The target is the transcription antitermination protein NusB from Legionella pneumophila: MEKQSIRGKRRARKFALQALYQWLMSGTDLHEIEAQFRTINNMDKVDGEYFCRLLYGIPTHVEALEASLLPYLDREINALNPIELTVLRIGSFELFHCPEIPYKVILDESVSLTKEFGSQEGYRYVNGVLNNLAKQVRSVEVSLDNE

The starting binder is an antibody Fv: VH: EVQLVESGGGLVQPGGSLRLSCAASGFDIDFYEMNWVRQAPGKGLEWVGEIWYFADRYTTHYAESVKGRFTISRDDSKNSLYLQMNSLKTEDTAVYYCARLEDESIYFFGIYYDTAPWGQGTTVTVSS VL: DIVMTQTPLSLSVTPGQPASISCKSSQSLDEDKGDSYFNWVLQKPGQSPQRLIYEVSKRASGVPDRFSGSGSGTDFTLKISRVEAEDVGVYYCMQDIGKTTFGQGTKLEIK

In silico complex, binder last:
């Protein structure tokens, strides 16, 4: 049970990355993106509730998420690789809105997505930015791990 | 490309110990559950155990036949999986495989991902 | 633990003829998309095991379309529509919902 939940959420993050990238690049209605995505892709092992939580939750919060990331960026948002920006949006959303997921897991899953789909060295940047954000948003959890 | 290579097998007496290694290439084991599976001479496949990755705090599970005697570990910095076998018995004689049993058979950005690699195996013989 | 029981354990087939292998699980795999974690594995003579069918019915890359899988609940079947010499080996069903378990294996031979 717990094993399948971890697998299902990992797959949900991968599909959310693709779907939110499409939203970033096209501005297509989210319900249309979800419908197209479920038709084209095999969703059998995907945590569909978590996929929808990301797909619909992130656009709703995008301005706040980006505002929270901004102090830790070394460039303007429009200069970021679109895949890496999307991963940063997913990671920051999880840090703020998914307290059931440990911050180290969020960071490592974001590194995984960036290593697989981002630029060759982009995972270092994503890791650095999200680490700094976690110190702010998950300060108690981060302090306990540093003991 | 994607490859798993086991090593460390050999002849050992009952009650002895042996440590097997599995080196991965073509993918990062950091992000995957990894498994040991064995096959006694002339017999079928028997799952030995698994080790999870960071998302489950590296939890391990074992078959009842080896619990308390075998320990699975990983060193993600070396992209390697290990099996420490203690208190070996003659019934532990087998070819030992490392494997990534969960597949990623999905389409993603128009690319089909379909891998579940097994190693070539390393032979352990427990005999007097 | 989920026990996987295969029948038959040995099968001798004339080339060009069909073959069928049954696998029964000790409990239903329908719950929580559990059948999505049901697989068939082939071990050819002198080789390591390799995935043949995943998610009950989906062929792994490079597997000919003469292989098909089906089933649900506790009953699963692997069929080969026309057996060829290259199909010899031992076929295992497996599940990885919880602790991974394998069937006993079915040895396929050519008459």
């Amino acid at each position: 049970m717990e094993k399948q939940s971890i697998r299902g959420k990992r797959r949900a993050r991968k599909f959310a990355l693709q779907a939110l990238y499409q939203w970033l690049m096209s501005g297509t209605d989210l319900h249309e993106i979800e419908a197209q995505f479920r038709t084209i892709n095999n969703m059998d092992k995907v945590d569909g509730e978590y996929f929808c939580r990301l797909l619909y939750g992130i656009p709703t919060h995008v301005e706040a998420l980006e505002a929270s990331l901004l102090p830790y960026l070394d460039r303007e948002i429009n200069a970021l690789n679109p895949i890496e920006l999307t991963v940063l949006r997913i990671g920051s959303f999880e840090l703020f809105h998914c307290p059931e997921i440990p911050y180290k897991v969020i960071l490592d899953e974001s590194v995984s997505l960036t290593k697989e789909f981002g630029s060759q060295e982009g995972y270092r940047y994503v890791n650095g930015v999200l680490n700094n954000l976690a110190k702010q948003v998950r300060s108690v959890e981060v302090s306990l791990d540093n003991e | 490309e994607v490859q798993l290579v086991e090593s460390g097998g050999g002849l050992v007496q009952p009650g002895g110990s042996l440590r097997l290694s599995c080196a991965a290439s073509g993918f990062d084991i950091d992000f995957y559950e990894m498994n040991w599976v064995r096959q006694a001479p002339g017999k079928g496949l028997e799952w030995v155990g698994e080790i999870w990755y960071f998302a489950d705090r590296y939890t391990t599970h074992y078959a009842e036949s080896v619990k308390g005697r075998f320990t699975i570990s990983r060193d993600d910095s070396k992209n390697s999986l290990y099996l420490q076998m203690n208190s070996l018995k003659t019934e532990d004689t087998a070819v030992y495989y490392c494997a990534r049993l969960e597949d990623e058979s999905i389409y993603f950005f128009g690319i089909y991902y379909d891998t579940a690699p097994w190693g070539q195996g390393t032979t352990v013989t427990v005999s007097s | 633990d989920i026990v996987m029981t295969q029948t038959p354990l040995s099968l001798s087939v004339t080339p060009g003829q069909p073959a069928s292998i049954s696998c029964k699980s000790s409990q239903s795999l329908d719950e929580d998309k559990g059948d999505s974690y049901f697989n068939w594995v082939l071990q050819k003579p002198g080789q390591s095991p390799q995935r043949l069918i995943y998610e009950v019915s989906k062929r792994a890359s490079g597997v000919p379309d003469r292989f098909s899988g089906s089933g649900s609940g506790t009953d699963f079947t692997l069929k080969i529509s026309r057996v060829e010499a290259e199909d010899v080996g031992v076929y295992y069903c497996m599940q990885d919902i919880g602790k991974t378990t394998f069937g006993q294996g079915t040895k396929l031979e050519i008459k």

The site is mostly helical and rich in positive charge. NusB's Lys3, Arg7, Arg10 and Arg11 face acidic antibody residues, as does Lys45 in a nearby loop, while its Phe15, Leu17, Tyr21, Ile83 and Phe117 form a hydrophobic patch under CDR-H3. Antibody residues are marked heavy or light and numbered sequentially along each chain; all others belong to NusB. Every structure here is predicted, and every outcome is computed rather than measured. Each mutant is made from the incumbent, the best design so far, and compared with it.

What happens on changing heavy Phe31 to Tyr and heavy Phe108 to Gln?

Result: Predicted affinity is about the same, so the starting design stays. In CDR-H1, the tyrosine keeps the old contacts and adds a hydrogen bond to Lys115. In CDR-H3, the glutamine gives up packing against Lys14, Phe15, Leu17, Gln18 and Phe117. The effects may cancel, or both may be small.

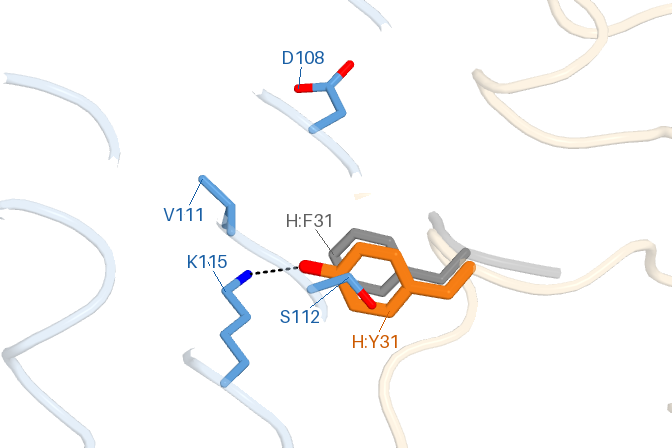
Heavy Phe31 to Tyr, with the old side chain gray, the new one orange and target residues, including Ser112 and Lys115, blue. The close-ups each come from a single predicted structure, whose polar contacts are dashed; only those that persist from model to model count as bonds in the text.

How does heavy Tyr113 to Asn, in CDR-H3, compare?

Result: The modelled interface is about as good, and the incumbent stands. The tyrosine only grazes Glu116 and Phe117, and asparagine makes no lasting contact, so there is probably little to lose.

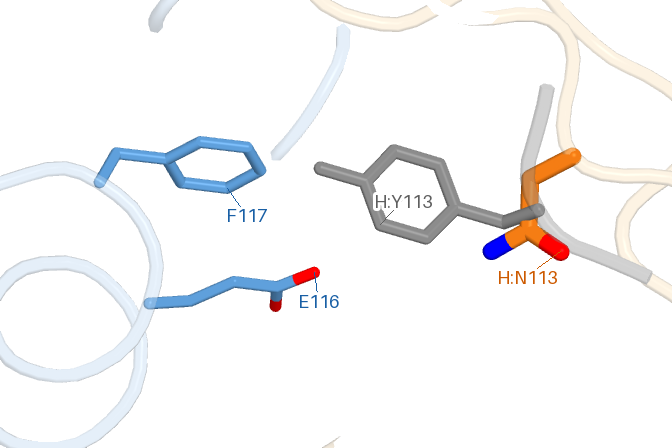
Heavy Tyr113 to Asn, near target Glu116 and Phe117.

What does heavy Ile106 to Met do in the same loop?

Result: It is expected to enhance affinity and is carried forward. Isoleucine rests against Phe15, whereas methionine also reaches Arg11. A longer, flexible side chain seems to suit this edge of the hydrophobic patch, although heavy Phe108 loses contact with Gln18.

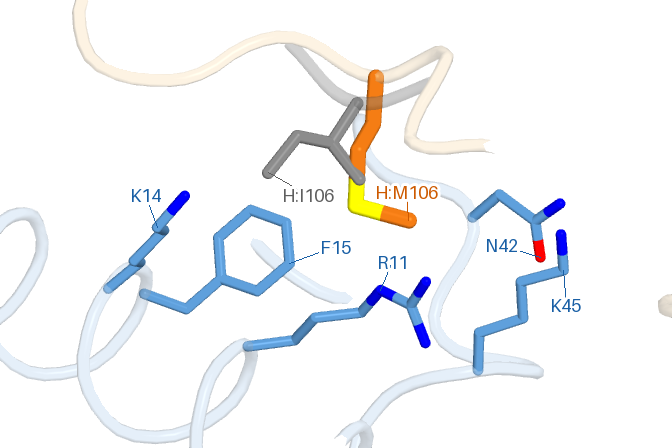
Heavy Ile106 to Met, near target Arg11, Phe15 and Lys45.

What follows from heavy Ala55 to Ile with heavy Tyr113 to Trp?

Result: There is a large predicted loss, and neither is kept. Both gain packing, the CDR-H2 isoleucine against Val105 and Glu109, the tryptophan against Phe117. Elsewhere, heavy Asp103 loses its backbone hydrogen bond to Arg11, and light Lys33 trades a salt bridge with Asp44 for a hydrogen bond. Added bulk may disturb the fit, but the contacts do not explain so large a drop.

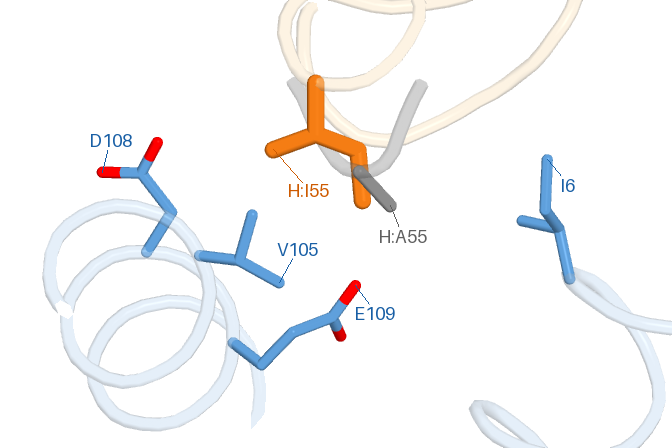
Heavy Ala55 to Ile, near target Val105 and Glu109.

How do light Asp96 to Ser and light Ile97 to Leu fare in CDR-L3?

Result: The modelled interface deteriorates sharply, leaving the incumbent in place. The aspartate normally forms a salt bridge with Arg7, and both positions make backbone hydrogen bonds to Gln4. The mutant cannot be placed reliably on NusB, so the missing charge is only a plausible cause.

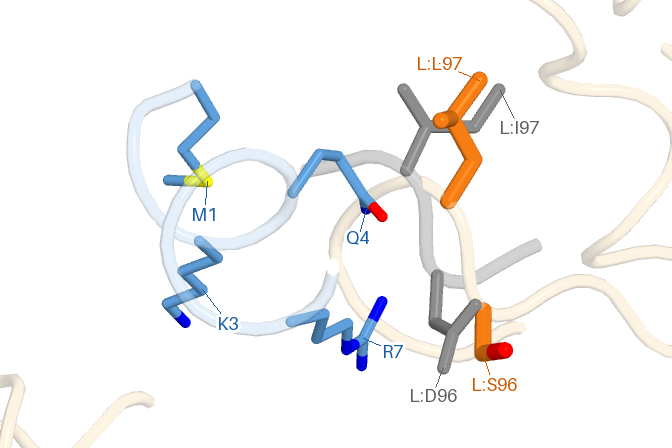
Light Asp96 to Ser and light Ile97 to Leu, with target Lys3, Gln4 and Arg7.

What about heavy Glu102 to Gln with light Asp96 to Tyr?

Result: This pair is expected to reduce affinity greatly and is dropped. The CDR-H3 glutamate forms salt bridges with Arg7, Arg10 and Arg11; neutral glutamine manages only packing and a hydrogen bond with Arg7. The tyrosine hydrogen-bonds to Lys45 but forfeits another Arg7 salt bridge. Hydrogen bonds appear to be poor substitutes for charge here.

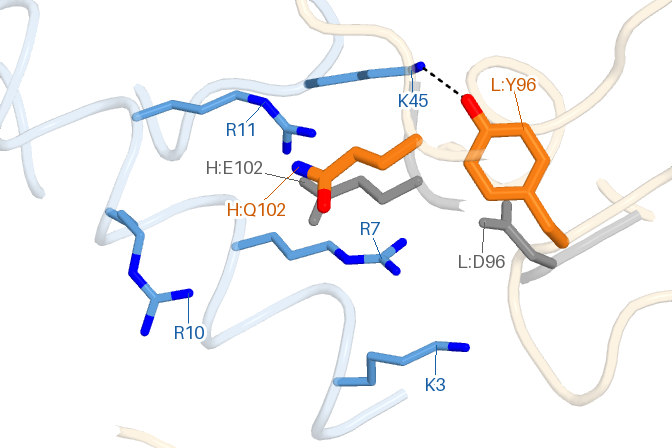
Light Asp96 to Tyr and heavy Glu102 to Gln, with target Arg7, Arg10, Arg11 and Lys45.

Where do heavy Glu102 to Arg and heavy Tyr107 to Arg lead?

Result: The predicted loss is large, and the incumbent remains. No dependable binding pose emerges. The tyrosine only brushes Phe15 and Asn41, while the glutamate sits among three target arginines, so repulsion at heavy position 102 is the likelier explanation.

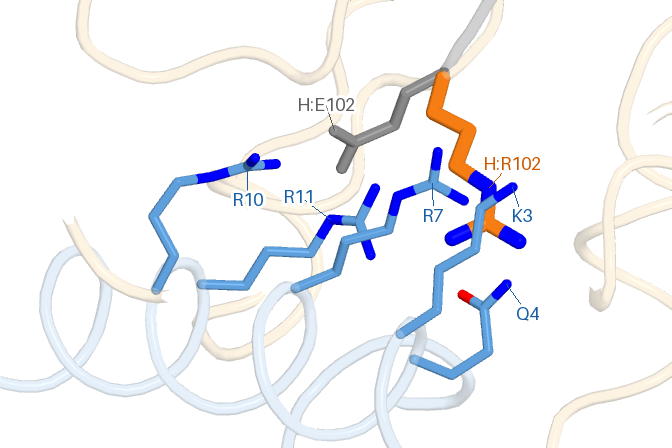
Heavy Glu102 to Arg, laid onto the incumbent's pose beside target Arg7, Arg10 and Arg11.

What is the effect of light Ser36 to Val, in CDR-L1?

Result: The modelled interface deteriorates, so serine stays. Valine still lies against Lys45, but the backbone hydrogen bond to that residue disappears, as does the packing of light Lys33 against Asp44. The branched side chain may shift the loop.

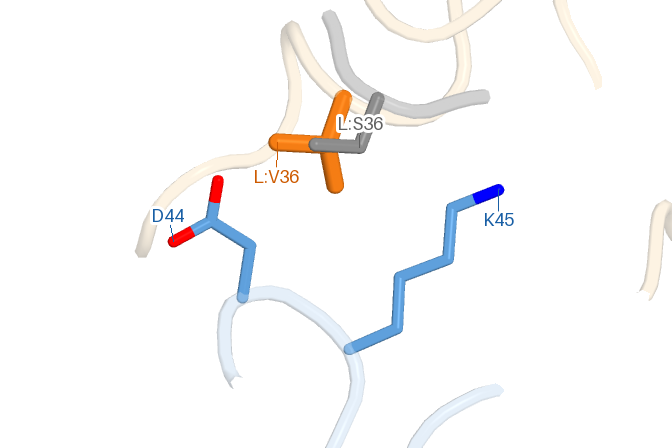
Light Ser36 to Val, near target Asp44 and Lys45.

How does a mutant with heavy Phe31 to Arg and heavy Arg57 to Met rank?

Result: Expected affinity hardly moves, and the incumbent holds. The new arginine preserves the backbone hydrogen bond to Arg10 and the packing against Ser112, despite bringing like charge near Arg10. Heavy position 57 gives up only a glancing contact with Pro102. Both positions seem tolerant in this setting.

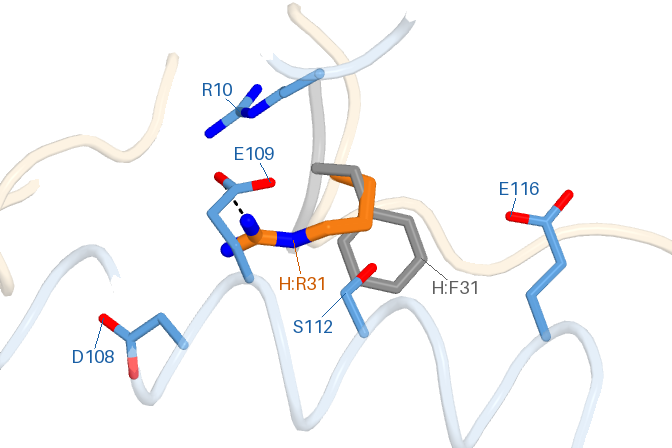
Heavy Phe31 to Arg, near target Arg10 and Ser112.

What comes of heavy Asp30 to Thr with heavy Glu102 to Asp?

Result: A predicted loss rules this mutant out. Threonine removes a CDR-H1 salt bridge with Lys115. Aspartate, one carbon shorter than glutamate, pairs with Arg11 but no longer with Arg7 or Arg10. Either mutation could be responsible.

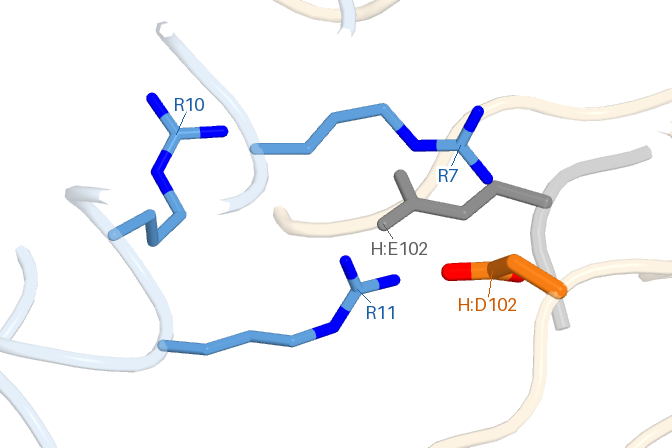
Heavy Glu102 to Asp, near target Arg7, Arg10 and Arg11.

What if the mutations are heavy Trp52 to Phe and light Lys33 to Gly?

Result: No clear change in affinity is predicted, and neither is adopted. The smaller ring keeps Ile6 but lets go of Lys3 and Arg7, and glycine loses the salt bridge with Asp44. A salt bridge gained between heavy Glu33 and Lys3 may partly compensate.

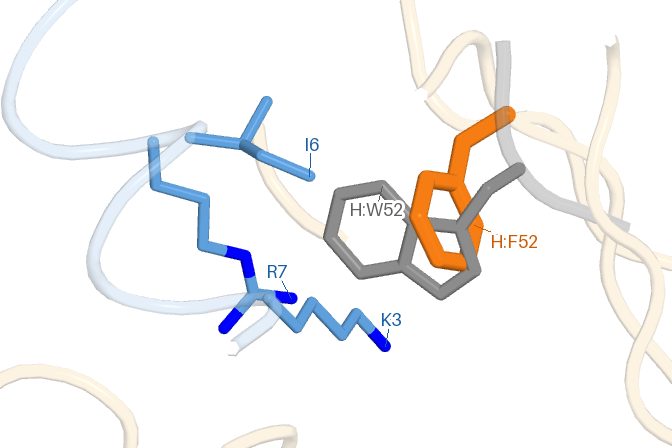
Heavy Trp52 to Phe, near target Lys3, Ile6 and Arg7.

How does light Lys33 to His combine with light Asp96 to Ser?

Result: The combination is expected to reduce affinity and is set aside. Histidine still touches Asp44, and serine keeps a backbone hydrogen bond to Arg7, but both salt bridges go. Since the previous mutant tolerates losing light Lys33, suspicion falls on removing light Asp96.

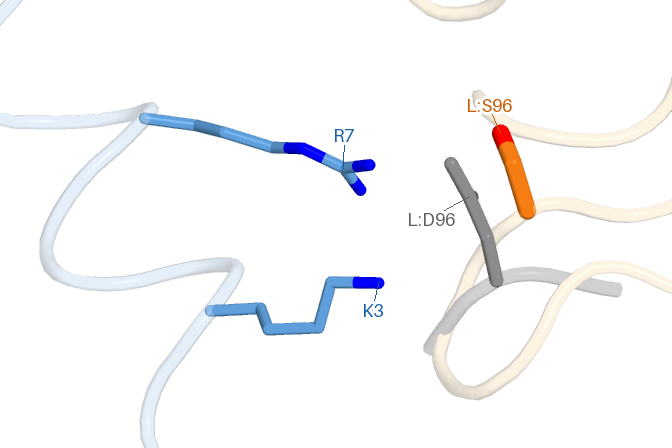
Light Asp96 to Ser, near target Lys3 and Arg7.

What do heavy Tyr53 to Arg and light Ile97 to Glu bring?

Result: The modelled interface improves, making this the incumbent. In CDR-H2, the tyrosine's contact with Ile6 gives way to a salt bridge with Glu109 and packing against Arg10, despite the like charge. The glutamate simply keeps the backbone hydrogen bond to Gln4. The new salt bridge is a plausible contributor, though neither mutation is tested alone.

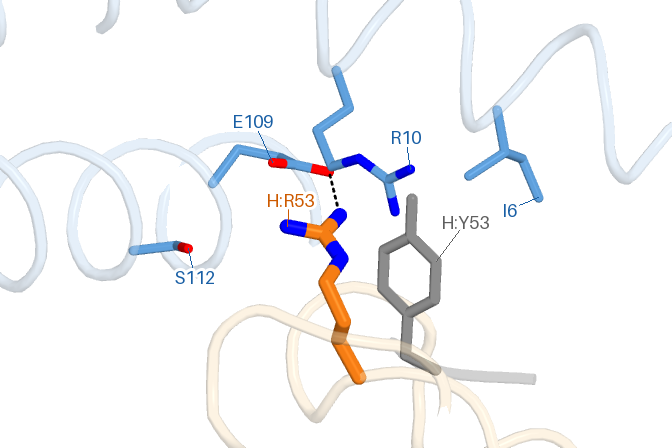
Heavy Tyr53 to Arg, near target Ile6, Arg10 and Glu109.

From there, what happens with heavy Glu102 to Asp and light Glu97 to Ile?

Result: There is a predicted gain, and both are carried forward. The restored isoleucine packs against Gln4. Aspartate again pairs only with Arg11, but heavy Glu33 gains a salt bridge with Lys3, heavy Met106 reaches Val46, and heavy Tyr107 makes a backbone hydrogen bond to Asn41. The same aspartate appears earlier in a losing mutant, so its value may depend on the surrounding sequence.

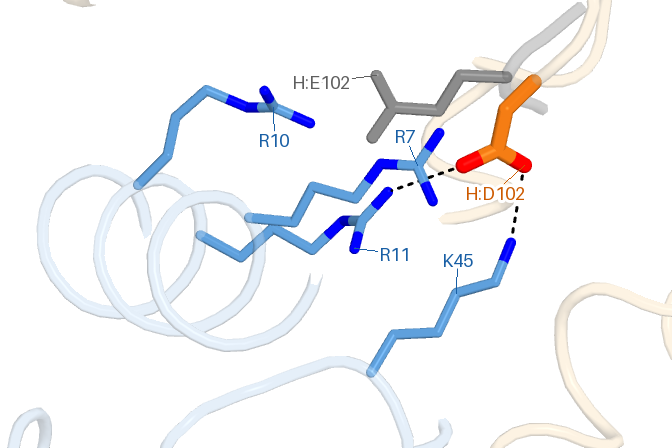
Heavy Glu102 to Asp, with target Arg7, Arg10, Arg11 and Lys45.

How do heavy Phe108 to Asp and light Asp96 to Glu compare?

Result: They are expected to reduce affinity steeply, so the incumbent stays. The aspartate loses packing against Lys14 and Phe15 and sits near the like-charged Glu116. The glutamate, though still acidic, loses the salt bridges with Lys3 and Arg7. The pose also shifts, and heavy Met106 leaves Arg11 and Phe15, making blame hard to divide.

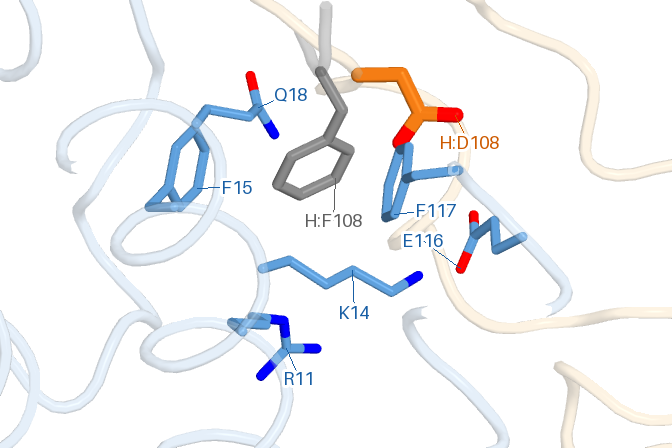
Heavy Phe108 to Asp, near target Lys14, Phe15, Glu116 and Phe117.

What follows from heavy Arg53 to Tyr with heavy Phe108 to Met?

Result: The modelled interface deteriorates severely, and neither is kept. Methionine retains the ring's partners and adds Gln18, whereas tyrosine loses the Glu109 salt bridge and scarcely meets the target. This suggests, without isolating it, that heavy Arg53 matters in this background.

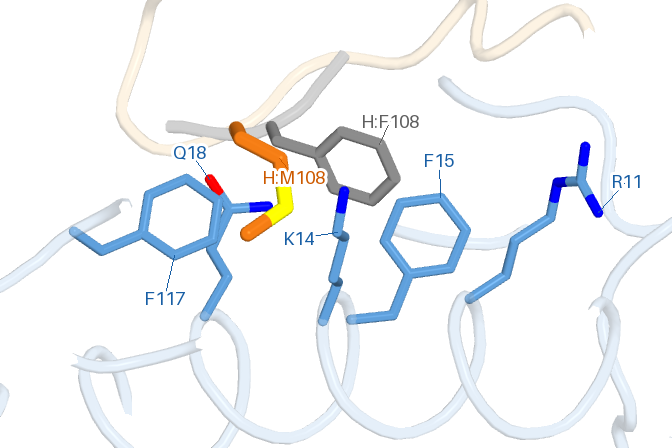
Heavy Phe108 to Met, near target Lys14, Phe15, Gln18 and Phe117.

The best design, a large predicted gain over the start, carries heavy Tyr53 to Arg, heavy Glu102 to Asp and heavy Ile106 to Met: VH: EVQLVESGGGLVQPGGSLRLSCAASGFDIDFYEMNWVRQAPGKGLEWVGEIWRFADRYTTHYAESVKGRFTISRDDSKNSLYLQMNSLKTEDTAVYYCARLDDESMYFFGIYYDTAPWGQGTTVTVSS VL: DIVMTQTPLSLSVTPGQPASISCKSSQSLDEDKGDSYFNWVLQKPGQSPQRLIYEVSKRASGVPDRFSGSGSGTDFTLKISRVEAEDVGVYYCMQDIGKTTFGQGTKLEIK

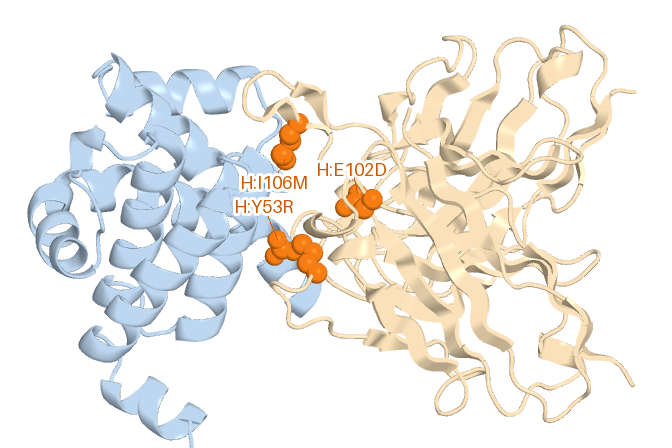
The final complex, with NusB pale blue, the antibody pale orange and side chains that differ from the start as orange spheres.

The predictions favor acidic side chains facing NusB's Lys3, Arg7, Arg10 and Arg11, supplied by heavy Glu33, heavy Glu50, heavy Asp102, heavy Glu104 and light Asp96. Next to them, they favor arginine at heavy position 53, within reach of Glu109. The hydrophobic patch is covered by flexible heavy Met106 and the rings of heavy Phe108 and heavy Phe109, although the first ring is dispensable in one mutant and the second is never varied. Beside Lys45, light Ser36 is preferred to valine.

They argue against neutralizing or reversing the charge at heavy position 102, replacing light Asp96, or enlarging heavy positions 55 and 113 together. An acid at heavy position 108 is also suspect. These warnings all rest on paired mutations, so each residue's share remains an inference.